# Reading a minibinder interface through its mutations

Our target was subunit IIB of a PTS galactitol transporter: MKTIIVACGGGIATSATTATKINGRLDDMGLSGKAKAEAVDIKSLDMFMNTADLYVSVTPMARGQQEYPIPTVSGIPFLTGIGADQAMQQIVELLKLK

Our starting design was an 87-residue minibinder: SKQMMADAAERAVNLLKKFIDQGGDAETATWLFVAMQKNLIDTLGGEYKDELNDMVDDMADKMRGTPKAKFHDLLDEYIDKVKDALN

The predicted pose of the binder on its target:
């Protein structure tokens, strides 16, 4: 089972919303047995980097030039609804779920 | 369409207001505002992209100089400007 962690700079509630939308899409695609999204506090993010397979971020890539050892995808499309299908397909490809 | 852009911009502002009401900090709220609006504008802004991006940047500057308690009013002002620009 692949683990997707979701973090937002301002609190857990936005991360939880994003994680719920990702999990709903995994269910719709029949992939809920292969991956799960979990919201984490951004202050705890480093503790999950050894166990997570992908990070969904709500931070600007150009300003937060931290390189993590796992793939990173922007969570903004899941919050706006614009480009969410493309972002979800990118997650599926990066995690090799199909 | 102009109506799709205006509606999406307002939905994103309403989500941001909930983030603020749930205790989200001012710096993160400003950052989320910019990120969400620019994501919408890139796809839905059409011929208004440059003007709308300028409005986002101007409002973000106002937010950075304003206490969080005033953010609801600033976000309402932004939406009024977006609707006026797209009218």
């Amino acid at each position: 089972m692949k683990t997707i962690i979701v973090a937002c700079g301002g609190g857990i509630a936005t991360s939880a919303t994003t994680a719920t939308k990702i999990n709903g899409r995994l269910d719709d695609m029949g992939l809920s047995g292969k991956a799960k999204a979990e919201a984490v506090d951004i202050k705890s993010l480093d503790m999950f980097m050894n166990t997570a397979d992908l990070y969904v971020s709500v931070t600007p890539m150009a300003r937060g030039q931290q390189e993590y050892p796992i793939p990173t995808v922007s969570g903004i499309p899941f919050l706006t609804g614009i480009g969410a299908d493309q972002a979800m397909q990118q997650i599926v490809e990066l995690l090799k779920l199909k | 369409s102009k109506q799709m852009m205006a509606d999406a911009a307002e939905r994103a502002v309403n989500l941001l207001k909930k983030f603020i009401d749930q205790g989200g900090d001012a710096e993160t709220a400003t950052w989320l505002f910019v990120a969400m609006q620019k994501n919408l504008i890139d796809t839905l802004g059409g011929e208004y992209k440059d003007e709308l991006n300028d409005m986002v940047d101007d409002m973000a500057d106002k937010m950075r100089g304003t206490p969080k308690a005033k953010f609801h009013d600033l976000l309402d002002e932004y939406i009024d400007k977006v609707k006026d620009a797209l009218n």

Let's get our bearings at the site. The binder's second helix ran from the target's glycine-rich loop at G9 and G10, past V58, T59 and P60, to a largely nonpolar patch of I76, L79, T80 and I82. From the binder's first helix, L15 reached target L79, and F19 reached target G10.

All the structures and binding effects here were computed, and only experiments could confirm them. Each mutant was compared with the reference, meaning the best design up to that point.

## M36K

We begin in the binder's second helix, where M36 lay against target I76, L79 and T80. With lysine in its place, binding was predicted to go down. The mutant could not be placed reliably on the target, but burying a charge in that patch was probably costly.

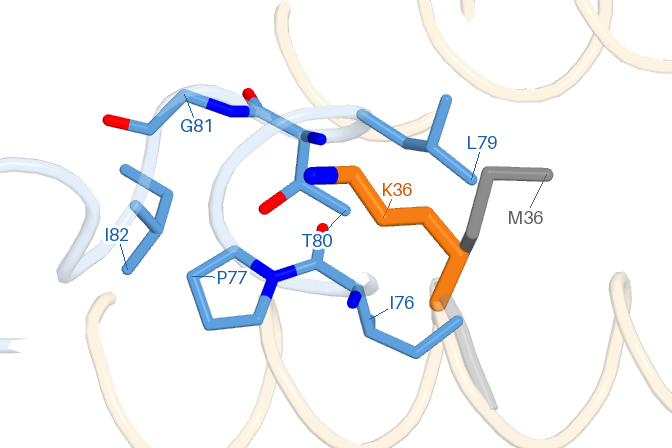
M36K laid onto the earlier design's pose, with the old side chain gray, the new one orange, and target residues including I76, L79 and T80 blue. Here and below, any dashes link polar atoms that lie close in one sampled model; a bond that most other predictions lack is treated as absent in the text.

## L32F/M36G

Binder L32 touched target V58, one helical turn from M36 and its nonpolar patch. The modeling suggested that this pair loosened binding. No trustworthy arrangement emerged. Glycine removes a side chain and can destabilize a helix, while phenylalanine adds bulk, so either could have been responsible.

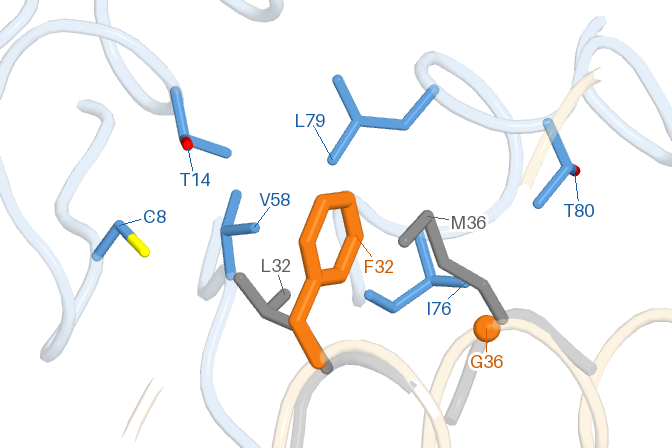
L32F/M36G near target V58, I76, L79 and T80.

## M36L/N39Y

Here M36 changed along with binder N39, which touched target I76, T80 and I82 and hydrogen-bonded to T80. This form was predicted to grip less tightly. Its position was uncertain. Leucine may have lacked methionine's reach, or tyrosine may have been too large to keep asparagine's hydrogen bond.

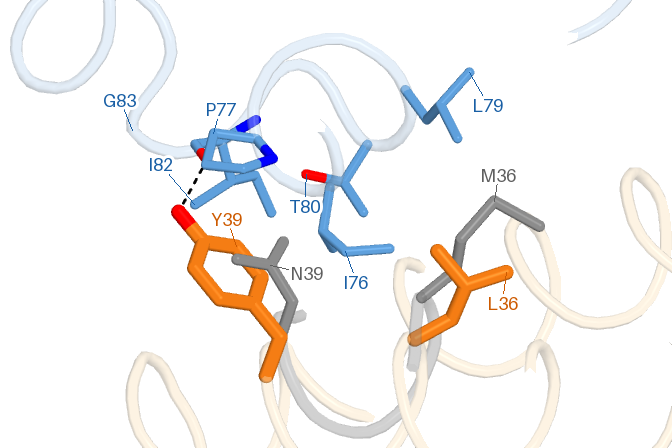
M36L/N39Y near target I76, L79, T80 and I82.

## F19Y/N39S

This pair altered binder F19, beside target G10, and N39, the partner of target T80. The predicted affinity dropped. There was no dependable complex to inspect, so I can only suggest that serine fell short of T80, or that tyrosine's hydroxyl fitted poorly.

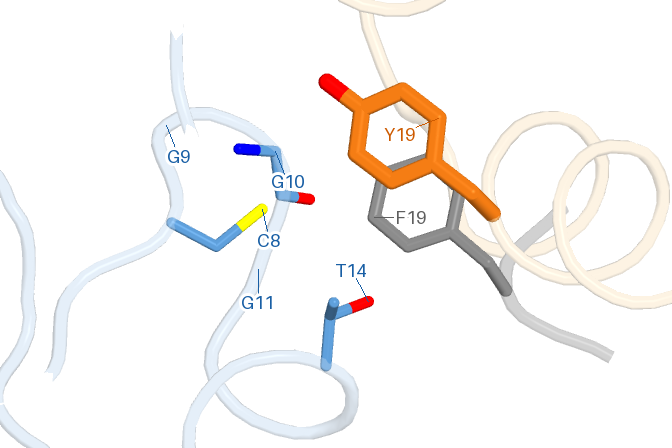
F19Y beside target G9, G10, G11 and T14.

## A35F

Binder A35 rested its methyl group against target I76. With phenylalanine there, binding was expected to weaken. The model settled on no clear placement, plausibly because the helix lay too close to the target to admit a ring.

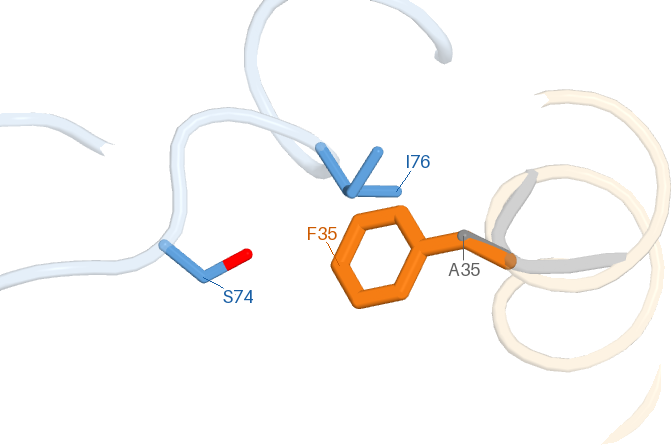
A35F laid onto the earlier design's pose, near target S74 and I76.

## L40H

Farther along, binder L40 touched target T80 and I82. The modeling suggested that histidine loosened the interaction. The geometry was unresolved, though a polar ring would likely suit this patch less well than leucine. The starting design was still our reference.

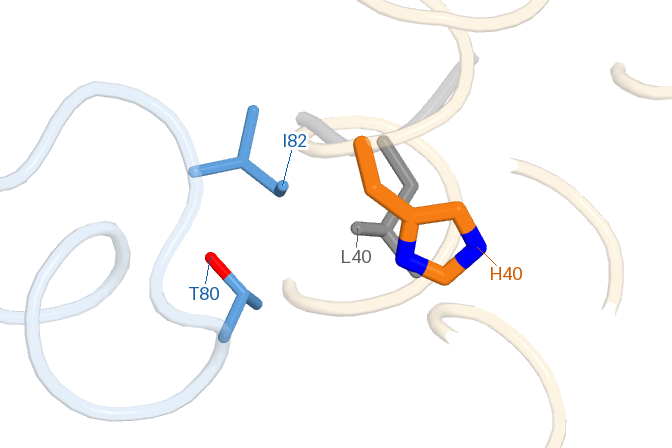
L40H beside target T80 and I82.

## W31D/I79L

Binder W31 covered target V58, T59 and P60, whereas binder I79, in the fourth helix, had no consistent target contact. The double mutant was predicted to grip more tightly and became the reference.

D31 touched only P60, which binder A35 now reached as well. These contacts did not readily explain the gain, and neither mutation was tested alone.

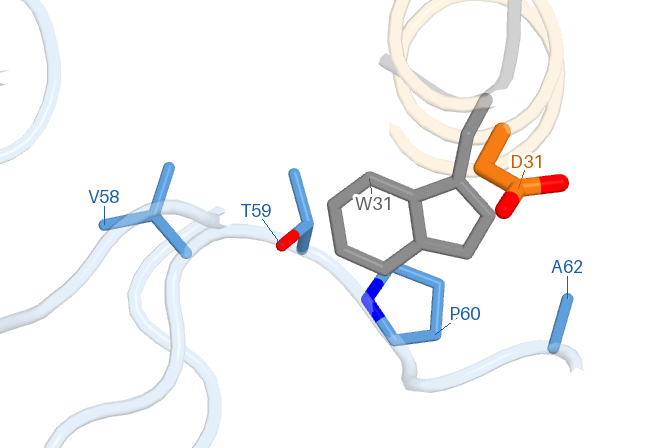
W31D near target V58, T59 and P60.

## E27K/L44S

Binder E27 made no lasting contact with the target, while L44 leaned on target I82. Predicted affinity fell sharply, and the mutant had no reliable placement. Losing leucine's nonpolar contact was a plausible cause, but the charge reversal could also have mattered.

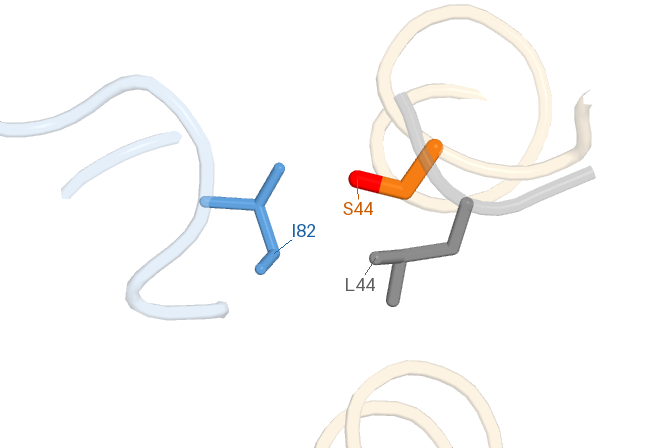
L44S beside target I82.

## T28E

Binder T28 sat against target G9. With glutamate substituted, binding was predicted to stay about level. E28 kept that contact and hydrogen-bonded to the backbone of target G10, perhaps gaining only enough to pay for taking a charge out of water. The reference kept T28.

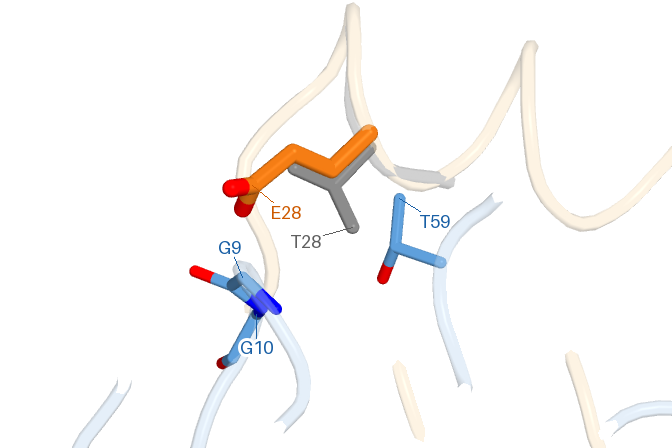
T28E near target G9, G10 and T59.

## G24E

Now we move to a binder loop, where G24 only grazed target G10. The modeled complex suggested that glutamate tightened binding greatly, and this became the reference.

E24 lay against G10 and hydrogen-bonded to target T14 and the backbone of G10 and G11. Glycine-rich loops often cradle anions with their backbone NH groups, which probably suited the carboxylate. Binder F19 also shifted from G10 to target A13, T17 and L79, so better packing may have contributed.

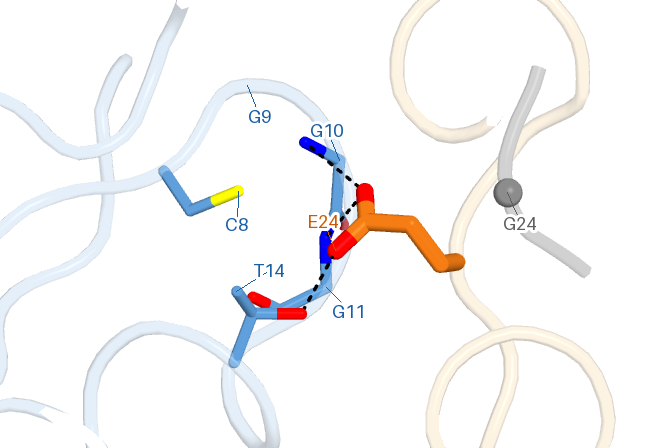
G24E near target G9, G10, G11 and T14.

## T28E alongside E24

In this reference, binder T28 touched target G9 and hydrogen-bonded to the G10 backbone. The T28E form was now predicted to hold less tightly, and was set aside.

E28 gained a hydrogen bond to target T59 and a salt bridge with target R63. However, binder E24 lost its bond to G10, and binder M36 lost target L79. The new interactions apparently came at the expense of existing ones, so the same mutation fared differently with different neighbors.

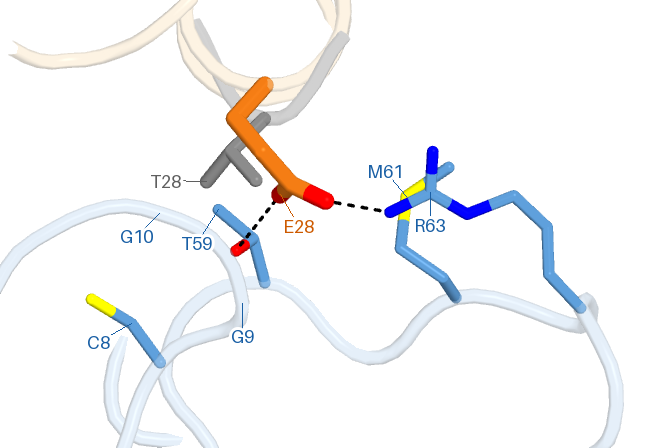
T28E near target G9, G10, T59 and R63.

## E24M/T28E

Binder E24 and T28 both hydrogen-bonded to the target's glycine-rich loop. Replacing them together lowered the predicted affinity.

M24 merely touched target G10, although E28 bonded to its backbone. Binder F19, Q22 and D31 lost contact with target L79, A13 and P60, respectively. A carboxylate at 28 seemed a poor substitute for one at 24, though T28E was already unfavorable alone.

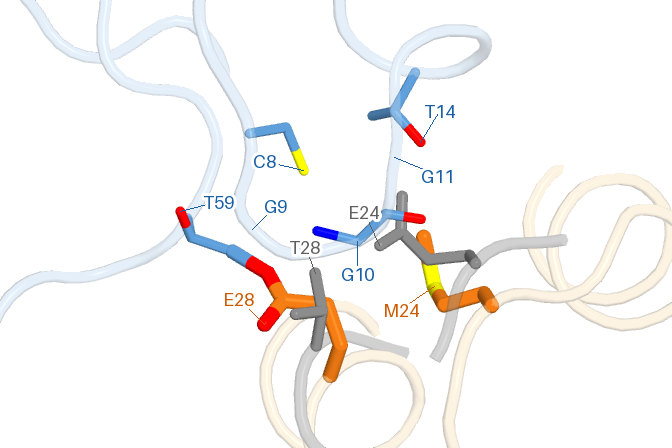
E24M/T28E near target G9, G10, T14 and T59.

## F19A/E24F

Binder F19 spanned target A13, T14, T17 and L79, while E24 bonded to T14 and the glycine-rich loop. The modeled complex suggested that this pair loosened binding severely.

A19 made no persistent contact. F24 lay against target C8, G10, G11 and T14 without glutamate's hydrogen bonds, and binder T28 lost its bond to G10. Lost packing and lost polar bonds could each have contributed.

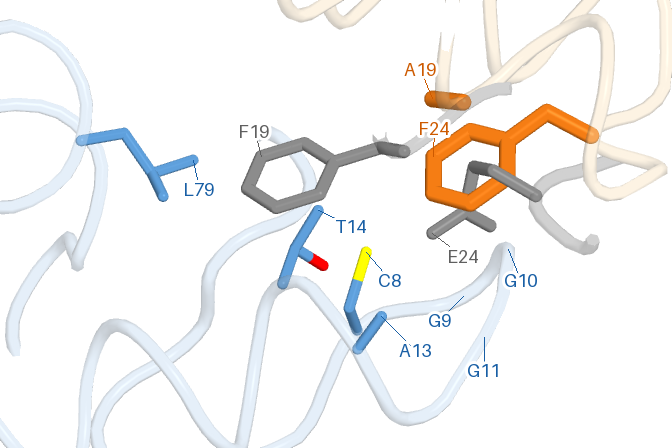
F19A/E24F near target G10, G11, A13, T14 and L79.

## D31N/A35K

Binder D31 and A35 both touched target P60, and A35 also met target I76. This form was predicted to grip far less tightly.

N31 only brushed target T59, K35 kept I76, and neither held P60. Crowding at position 35 would agree with A35F, although we cannot separate it from the effect of D31N.

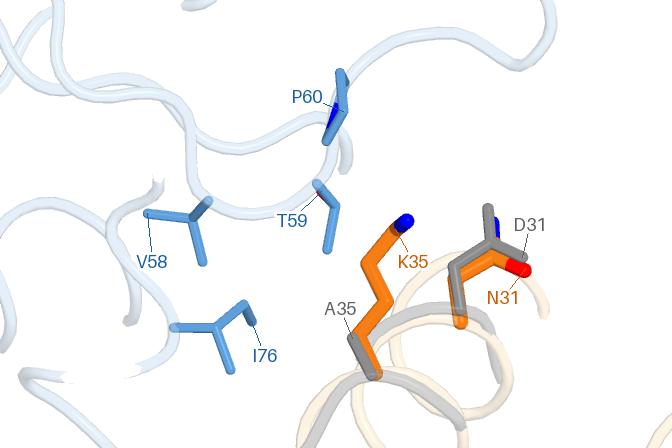
D31N/A35K near target T59, P60 and I76.

## F19L

What about leucine for binder F19, whose ring reached target A13, T14, T17 and L79? The computed affinity went down. L19 retained only T14, and binder Q22 lost target A13. Being nonpolar was apparently insufficient without the ring's breadth.

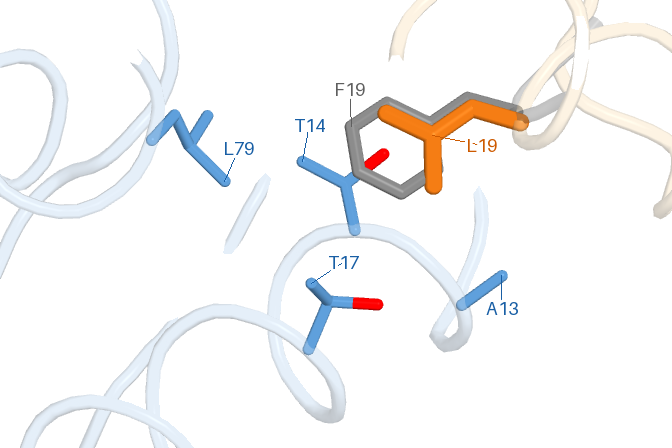
F19L near target A13, T14, T17 and L79.

## T28V/D31W

Binder T28 touched target G9 and bonded to the G10 backbone, while D31 touched target P60. With valine at 28 and tryptophan back at 31, binding was predicted to go up, and both were carried forward.

V28 met target T59, and W31 spread across V58, T59, P60 and I76. Binder E24 gained a backbone-to-backbone hydrogen bond with target G10, giving up its packing there and its bond to G11. Broader nonpolar contact may have helped. But remember that tryptophan's removal was also part of a favorable pair, so neither mutation can take the credit alone.

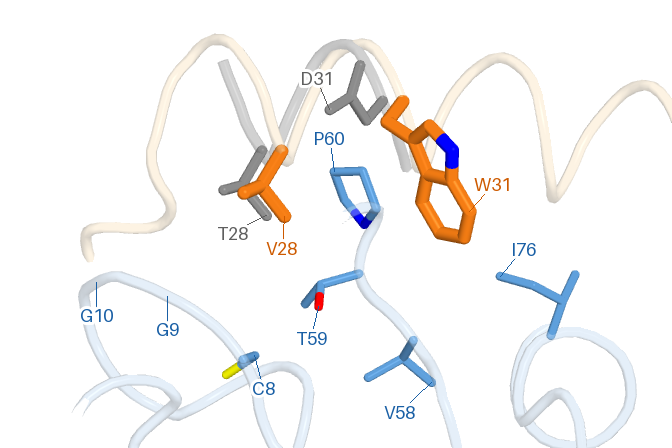
T28V/D31W near target V58, T59, P60 and I76.

## F19Q

Binder F19 still bridged target A13, T14, T17 and L79. The modeled complex suggested that glutamine loosened binding greatly.

Q19 touched and hydrogen-bonded to T14 but lost the ring's other partners. Binder E24 also lost its backbone-to-backbone bond with target G10, and binder V28 left target T59. The new polar bonds apparently could not replace broad aromatic packing.

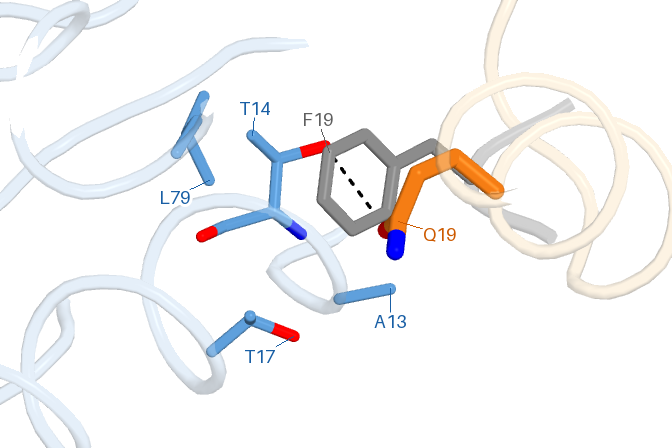
F19Q near target A13, T14, T17 and L79.

## The resulting design and what this target wants

The best design overall was the reference established by T28V/D31W: SKQMMADAAERAVNLLKKFIDQGEDAEVATWLFVAMQKNLIDTLGGEYKDELNDMVDDMADKMRGTPKAKFHDLLDEYLDKVKDALN

It differed from the start by G24E/T28V/I79L, with position 31 back at tryptophan. Its predicted binding was far better than the start's, and its interface was modeled with confidence.

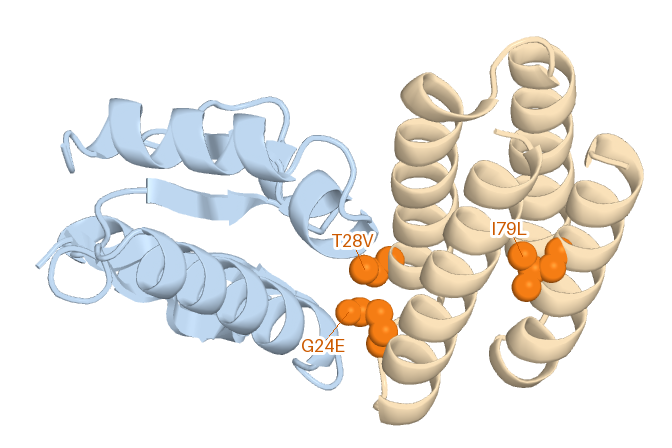
The whole final complex, with the target pale blue, the binder pale orange, and side chains differing from the start as orange spheres.

So what should you take away? At the target's glycine-rich loop and T14, the predictions favored a hydrogen-bonding glutamate at binder position 24. Beside it, they favored phenylalanine at 19, spanning target A13, T14, T17 and L79. Around target V58 to P60, they favored binder V28 and W31 as a pair, with L32 retained alongside.

At the target's patch from I76 to I82, the predictions favored keeping the binder's small A35, its nonpolar M36, L40 and L44, and N39 with its hydrogen bond to T80. The evidence for L32, N39 and L44 came only from paired mutations, and the contacting binder residues L15, Q22 and T43 were never varied.

The predictions argued against bulk at binder position 35, charged or polar replacements at 36 and 40, a second glutamate at 28 alongside E24, and giving up the ring at 19. An added hydrogen bond or salt bridge was no guarantee of better predicted binding when neighboring contacts were lost with it.